# Nanobody variants against a HEPN domain-containing protein

The target, a HEPN domain-containing protein: MSEVQERLQTARRRLDAAQCLHRNEFESDAINRLYFGVLESARALLLLRDLTPKTHKGTGMKLGQHFQNDVEVGLLTKLRQNREEADYDLWNPSSDEVEMWLGRADEFVDASAHIVGRE

The starting nanobody, numbered sequentially along its chain: QVQLVESGGGMVQPGGSLRLSCAASGFTFKDYAMSWVRRAPGKGPEWVSTIGSFPGRTYYADSVKGRFTISRDNAKNTLYLQMNSLKPEDTALYYCARVRRHSRDVDGLDHWGQGTQVTVSS

The two are predicted to dock like this:
């Protein structure tokens, strides 16, 4: 199994963890898992282009440069911001918000797997 | 409250065309992937097609590829299914559904409309 495929497997496992946390009303923890799941999926995509940026912000920038028409490139930034607000303000996102983020993260990882499978 | 209302069904001859619409309300439509599902007489639900939220990638069951086209208009909160080259086996109650998790089956869908009937017969 390639490193690209291993990173996608990890992304899916993190989304599964997020769903379990959400089902049990641990909503900020679910957002955390979604962020890191999408991050791994973004890293898998960039590895197709032999890119391994060293920071989370660098990953977002390269993702936008290379995949802006393929996946929701802004999702990584939005999830990072939601994670930071939950940690800083002790604010919990609503169940409806987490359900929405779960869906968009799932779409991101599914699209990434499709792209990886074509190349 | 999430509401999905399908329309555009009817009776058509084999080889004909129909366009289904689904009016969505009670949620931020543009943030969600959306699916069409059908239930033929005496059968369980069958996933037909999904359109993503952004960039709006489309997916089709093999039985409808090349004949059906899913689309959305986020400004009008409306999902569409253009059905061409219709066959008797396409006869079913067609549902609009909101996607919670992409699975290319019905297990990932959290809200369903009441459906619109499509009948393909001579």
């Amino acid at each position: 199994m390639s490193e690209v495929q291993e990173r996608l497997q990890t992304a899916r496992r993190r989304l599964d963890a997020a769903q379990c946390l959400h089902r049990n009303e641990f909503e900020s923890d679910a957002i955390n898992r979604l962020y890191f799941g999408v991050l791994e999926s973004a890293r898998a995509l960039l590895l197709l282009r032999d890119l391994t940026p060293k920071t989370h912000k660098g990953t977002g920038m390269k993702l936008g440069q290379h995949f802006q028409n393929d996946v929701e490139v802004g999702l990584l930034t939005k999830l990072r911001q939601n994670r930071e607000e939950a940690d800083y303000d002790l604010w919990n996102p609503s169940s409806d918000e987490v359900e929405m983020w779960l869906g968009r993260a799932d779409e991101f990882v599914d699209a990434s797997a499709h792209i990886v499978g074509r190349e | 409250q999430v509401q999905l209302v399908e329309s555009g069904g009817g009776m058509v001859q084999p080889g004909g065309s129909l366009r289904l619409s689904c009016a969505a309300s009670g949620f931020t439509f543009k943030d969600y992937a959306m699916s069409w599902v059908r239930r033929a007489p005496g059968k369980g639900p069958e996933w037909v097609s999904t359109i993503g939220s952004f960039p709006g990638r489309t997916y089709y069951a093999d039985s409808v590829k090349g004949r059906f086209t899913i689309s959305r208009d986020n400004a009008k909160n409306t999902l569409y299914l253009q059905m061409n080259s219709l066959k008797p086996e396409d006869t079913a109650l067609y549902y609009c559904a909101r996607v919670r998790r992409h699975s290319r089956d019905v297990d990932g869908l959290d809200h369903w409309g009441q459906g619109t009937q499509v009948t393909v017969s001579s």

All structures and outcomes here come from computational prediction, not from experiment.

## CDR1, CDR2 and the base of CDR3

For P55K with D110S, the model expects binding to rise sharply. In CDR2, Pro55 rests against the target's Asp70 and Val71, whereas Lys55 lies against Asn69. In CDR3, the binder's Asp110 sits close to the target's Glu99, acid beside acid, and serine replaces that pairing with a hydrogen bond. Glu99 also switches its salt bridge from the binder's Arg100 to Arg98. Relief of charge repulsion is a plausible cause, although neither substitution is tested alone. This variant becomes the best design so far.

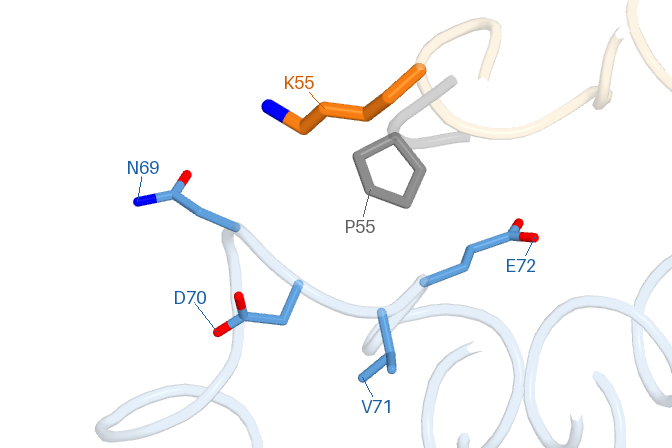
P55K beside target residues Asn69 to Glu72, with the old side chain gray, the new one orange and the target's residues blue. In every panel, a dashed line is a polar contact in that particular model; the text follows the consensus of the predictions, so the two can differ.

With A33D and Y59A, predicted affinity worsens greatly. Beforehand, the binder's Ala33 grazes the target's Glu107, and Tyr59 hydrogen-bonds to the target's Asp110. The variant cannot be placed reliably, so its contacts are unknown. An acid next to Glu107 and the loss of the tyrosine hydroxyl could both contribute. Neither substitution is kept.

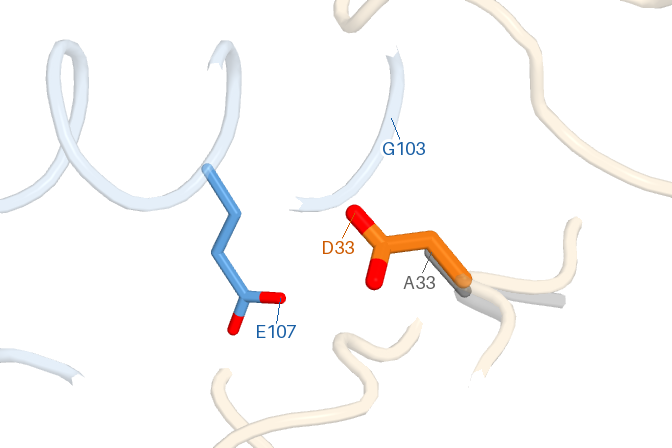
A33D beside the target's Gly103 and Glu107.

The binder is changed by Y32V and S110H, and modelled binding is impaired. Tyr32 lies against the target's Met100 and hydrogen-bonds to the backbone of Asp96, while the shorter valine scarcely reaches Met100. His110 keeps the hydrogen bond to the target's Glu99, whose salt bridge moves back from the binder's Arg98 to Arg100. Thinner packing in CDR1 may explain the decline, and the pair is dropped.

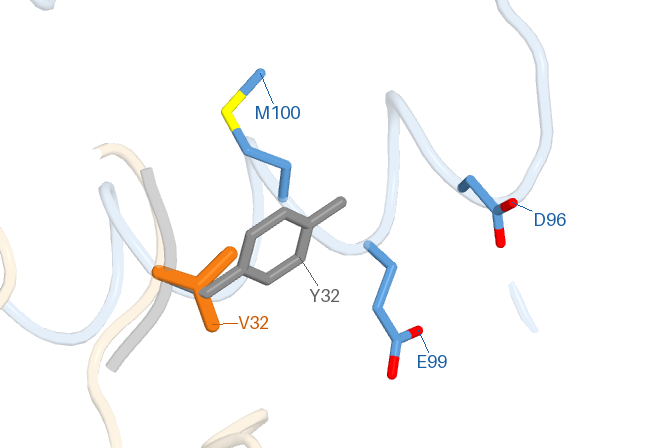
Y32V with the target's Asp96, Glu99 and Met100.

S53R with S110G is expected to weaken the complex severely. Both serines make side-chain hydrogen bonds to target glutamates, Ser53 to Glu107 and Ser110 to Glu99. No dependable binding geometry emerges for the variant. Arginine may be too bulky here despite its complementary charge, and glycine has no hydroxyl to offer. The best design so far stands.

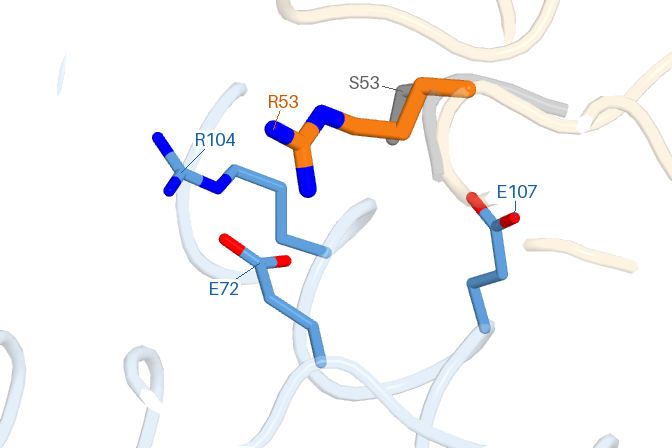
S53R among the target's Glu72, Arg104 and Glu107.

For Y32F with S53V, the model expects binding to rise. Phe32 gives up the hydrogen bond to the target's Asp96 but packs against both Glu99 and Met100. Val53 keeps the backbone hydrogen bond to the target's Glu107 and trades the side-chain bond for packing against the target's Arg104. Nearby, the binder's Phe54 and Arg57 gain contacts around the target's Asn69, while Tyr59 loses its hydrogen bond. Charged side chains have hydrocarbon stems, which may be why nonpolar residues suit this surface. Both substitutions are carried forward.

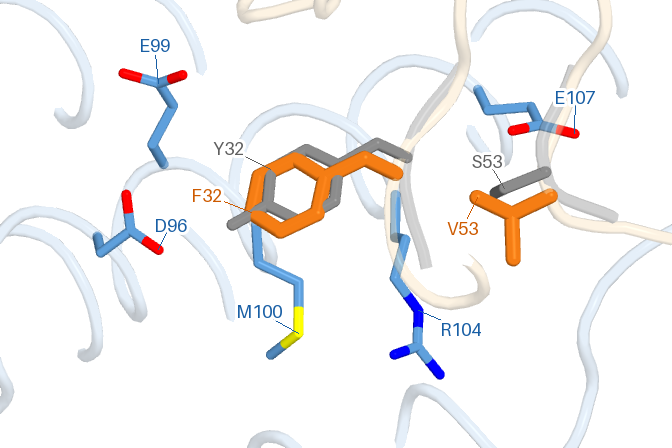
Y32F and S53V with the target's Asp96, Glu99, Met100, Arg104 and Glu107.

With V53D and S110H, predicted affinity drops steeply, and the pair is discarded. The model finds no trustworthy arrangement to replace the one in which Val53 meets the target's Arg104 and Glu107 and Ser110 bonds to Glu99. Since His110 still allows a defined complex alongside Y32V, suspicion falls more on Asp53, which would bring a negative charge near Glu107.

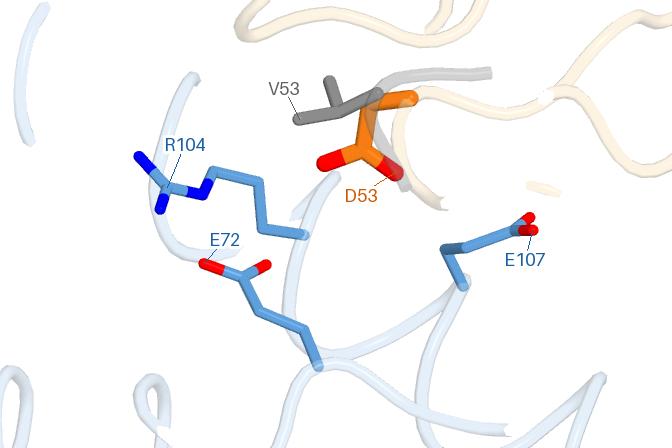
V53D among the target's Glu72, Arg104 and Glu107.

The binder is changed by V53P and S110R, and a large loss of computed binding follows. Proline, which has no backbone NH and restricts the loop's shape, loses the hydrogen bond to the target's Glu107 and only brushes its Arg104. Arg110 forms a salt bridge with the target's Glu99, but binder residues 100 to 102 each lose a contact. The new charge pair apparently cannot offset these losses, and neither substitution is kept.

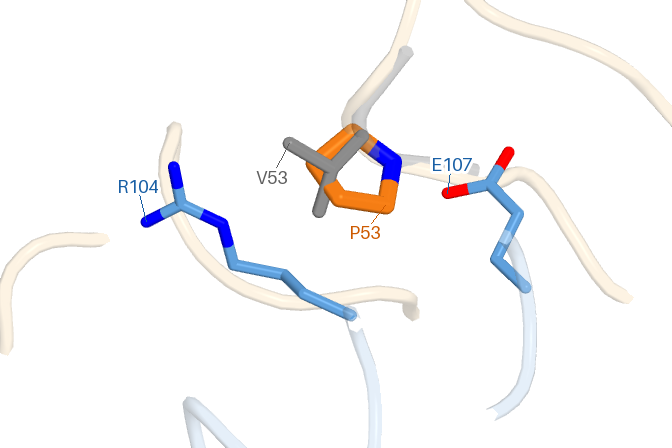
V53P beside the target's Arg104 and Glu107.

## CDR3 and its neighbours along the target's helices

F32R with R101S is expected to weaken the complex. Arg101 forms salt bridges with the target's Asp16 and Asp106, hydrogen-bonds to Gln19 and lies along Leu102, whereas serine hardly reaches this site. Arg32 gains salt bridges to the target's Asp96 and Glu99, but these seem a poor exchange for the Arg101 network. The variant is set aside.

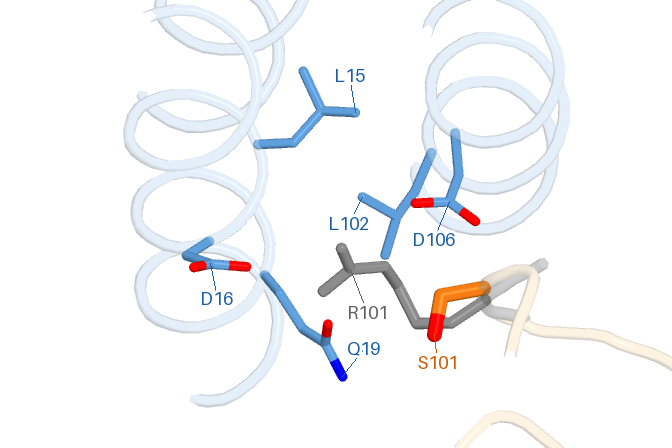
R101S with the target's Leu15, Asp16, Gln19, Leu102 and Asp106.

For R100F with S110D, the model expects binding to fall sharply. Arg100 leans on the target's Glu99 and shares a backbone-to-backbone hydrogen bond with Gly103; Phe100 has neither contact and touches Gln19 instead. The binder's Asp110 again crowds Glu99 with like charge, and its Arg98 loses a salt bridge to the target's Asp96. Renewed repulsion would agree with the first variant, though phenylalanine may share the blame. Both substitutions are dropped.

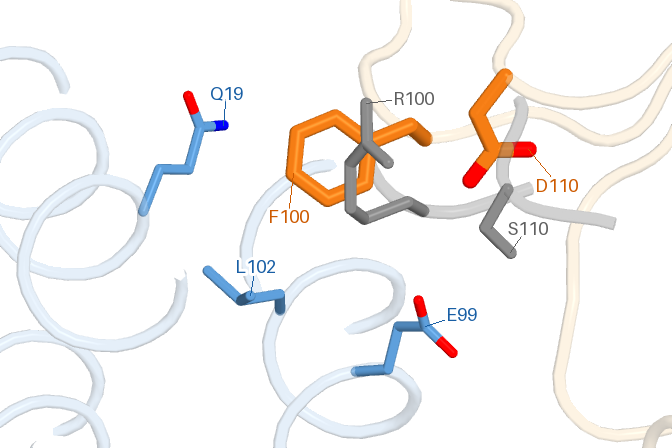
R100F and S110D with the target's Gln19, Glu99 and Leu102.

With V53D and S110F, predicted affinity worsens greatly, and the binder has no reliable placement. Aspartate would again put an acid where Val53 meets the target's Glu107, and phenylalanine cannot reproduce the hydrogen bond from Ser110 to the target's Glu99. Either could be responsible, and the best design so far is unchanged.

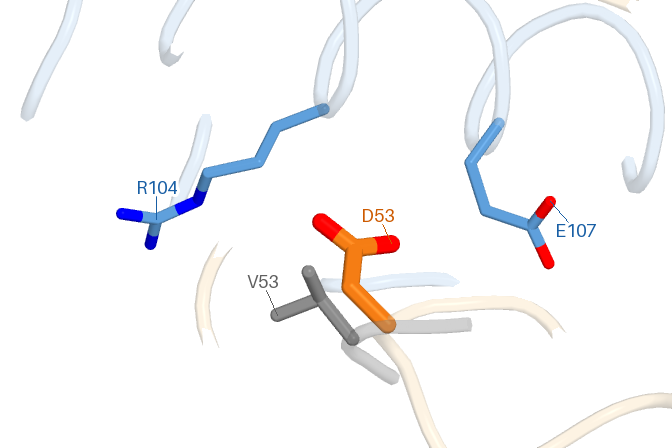
V53D beside the target's Arg104 and Glu107.

The binder is changed by R100Y and H102G, and modelled binding is enhanced. Tyr100 preserves the backbone bond to the target's Gly103, nestles among Gln19, His22, Glu99 and Leu102, and hydrogen-bonds to Arg23. Gly102 surrenders histidine's packing against the target's Asp106, Glu107 and Asp110 but keeps the backbone bond to Asp106. The tyrosine's broad contact probably helps, and glycine may let the loop settle, but their shares cannot be separated. This becomes the best design so far.

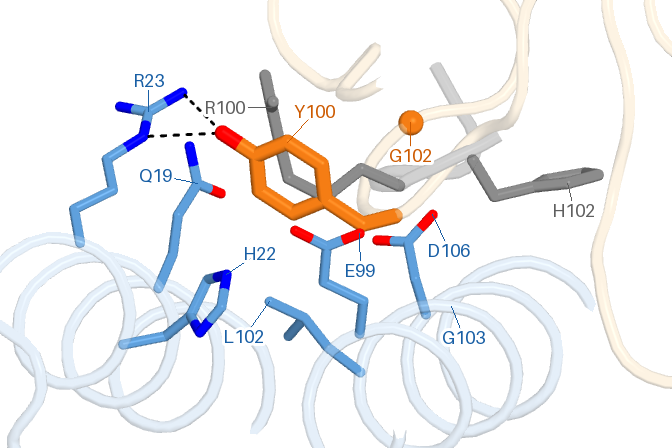
R100Y and H102G with the target's Gln19, His22, Arg23, Glu99, Leu102, Gly103 and Asp106.

## CDR2 around the target's Glu107

F54H with V99E is expected to weaken the complex severely, and no dependable structure results. Phe54 covers the target's stretch from Asn69 to Glu72 and makes a backbone hydrogen bond to Glu107; the smaller, more polar histidine may fill that space poorly. The binder's Val99 has no consistent target contact, so glutamate there might disturb CDR3 or add unwelcome charge near an acidic surface. Neither is kept.

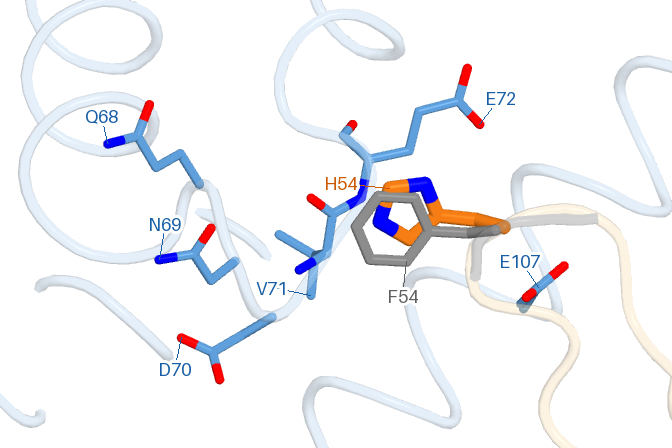
F54H with target residues Gln68 to Glu72 and Glu107.

For F32R with G52R, the model expects binding to fall sharply. Gly52 only skims the target's Glu107, whereas Arg52 forms salt bridges with Asp106 and Glu107. Arg32 exchanges aromatic packing for a salt bridge to the target's Glu99. However, the binder shifts, and its Asp31 and Val53 lose contacts on the target's Met100 and Arg104 patch. Making room for arginine seems to cost more than the salt bridges return, and the pair is rejected.

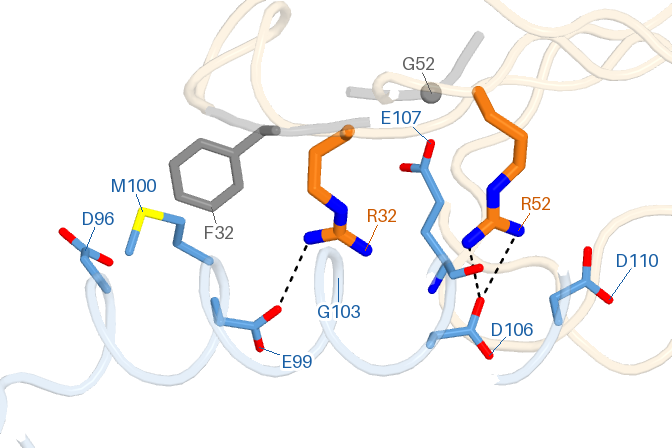
G52R and F32R with target residues including Glu99, Met100, Asp106 and Glu107.

## The target's Asp106 and Met100 patches

With R101I and H111R, predicted affinity worsens. Ile101 still touches the target's Gln19 and Asp106 but makes none of arginine's salt bridges or its hydrogen bond. Arg111 turns a glancing contact with the target's Glu99 into a salt bridge with Asp96. Again a new charge pair appears not to compensate for Arg101, and the variant is dropped.

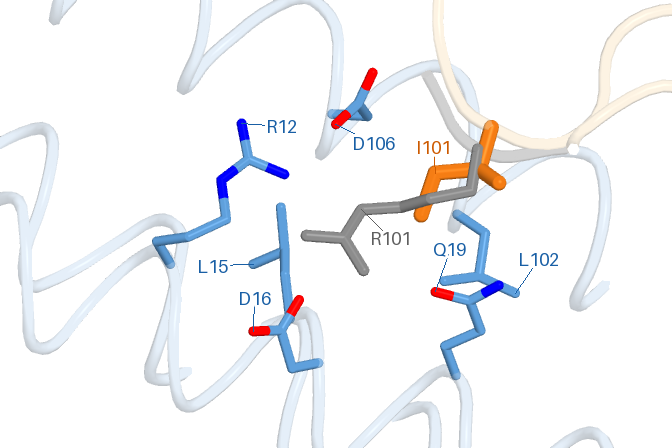
R101I with the target's Arg12, Leu15, Asp16, Gln19, Leu102 and Asp106.

The binder is changed by D31Y and G102D, and computed binding is impaired. Tyr31 rests on the target's Met100 and Arg104 but lacks the salt bridge that Asp31 makes to the latter. Asp102 keeps the backbone bond to the target's Asp106 while placing a like charge beside it. Both substitutions plausibly worsen the charge match, and neither is retained.

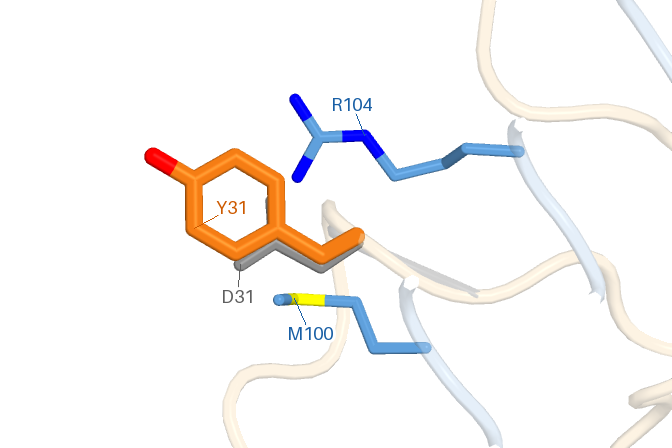
D31Y beside the target's Met100 and Arg104.

R98K with R101Y is expected to weaken the complex greatly. Arg98 bridges the target's Asp96 and Glu99, while lysine holds only Glu99. Tyr101 keeps much of arginine's packing and hydrogen-bonds to the target's Arg12 and Asp16, but forms no salt bridges. The binder's Asp31 and Ser110 also lose their polar contacts. Lost charge pairing is a likely cause, and the variant is not kept.

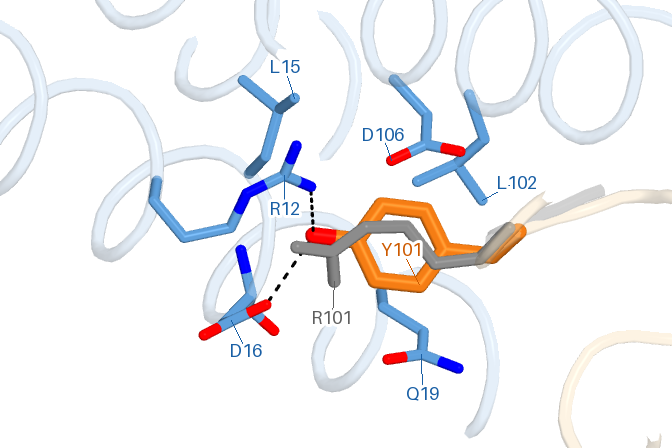
R101Y with the target's Arg12, Leu15, Asp16, Gln19, Leu102 and Asp106.

## The whole interface

The best design overall carries Y32F, S53V, P55K, R100Y, H102G and D110S. Its interface is modelled with confidence, and it is predicted to bind far better than the start.

Its sequence: QVQLVESGGGMVQPGGSLRLSCAASGFTFKDFAMSWVRRAPGKGPEWVSTIGVFKGRTYYADSVKGRFTISRDNAKNTLYLQMNSLKPEDTALYYCARVYRGSRDVDGLSHWGQGTQVTVSS

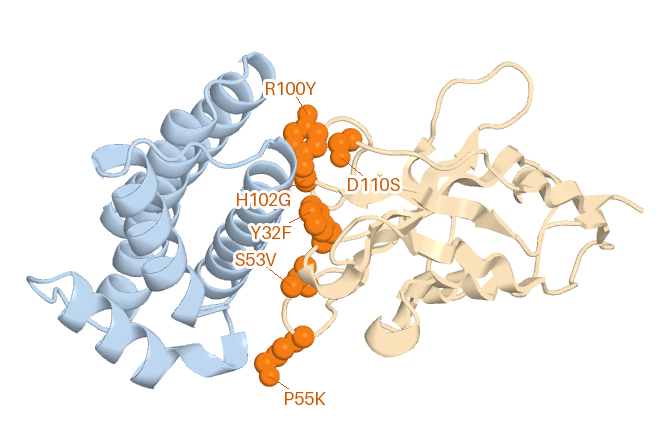
The final complex, with the target pale blue, the binder pale orange and side chains that differ from the start as orange spheres.

Because substitutions come in pairs, preferences at single positions are inferences. In CDR3, the predictions favor arginines that each span a pair of target acids: Arg101 at Asp16 and Asp106, and Arg98 at Asp96 and Glu99. They also favor Tyr100 together with Gly102, combining broad aromatic packing with backbone bonds to the target's Gly103 and Asp106, and a small, neutral hydrogen-bonding residue at binder position 110.

In CDR1 and CDR2, they favor an acid at position 31 facing the target's Arg104, with nonpolar packing nearby: Phe32 on the target's Glu99 and Met100, Val53 on its Arg104, and Phe54 along Asn69 to Glu72.

They disfavor acids beside the target's acids, at binder positions 33, 53, 102 and 110, as well as arginine at 32, 52 or 53 and proline at 53. Although this surface is rich in acids, added positive charge is not predicted to pay when established packing, backbone bonds or salt bridges are lost along with it.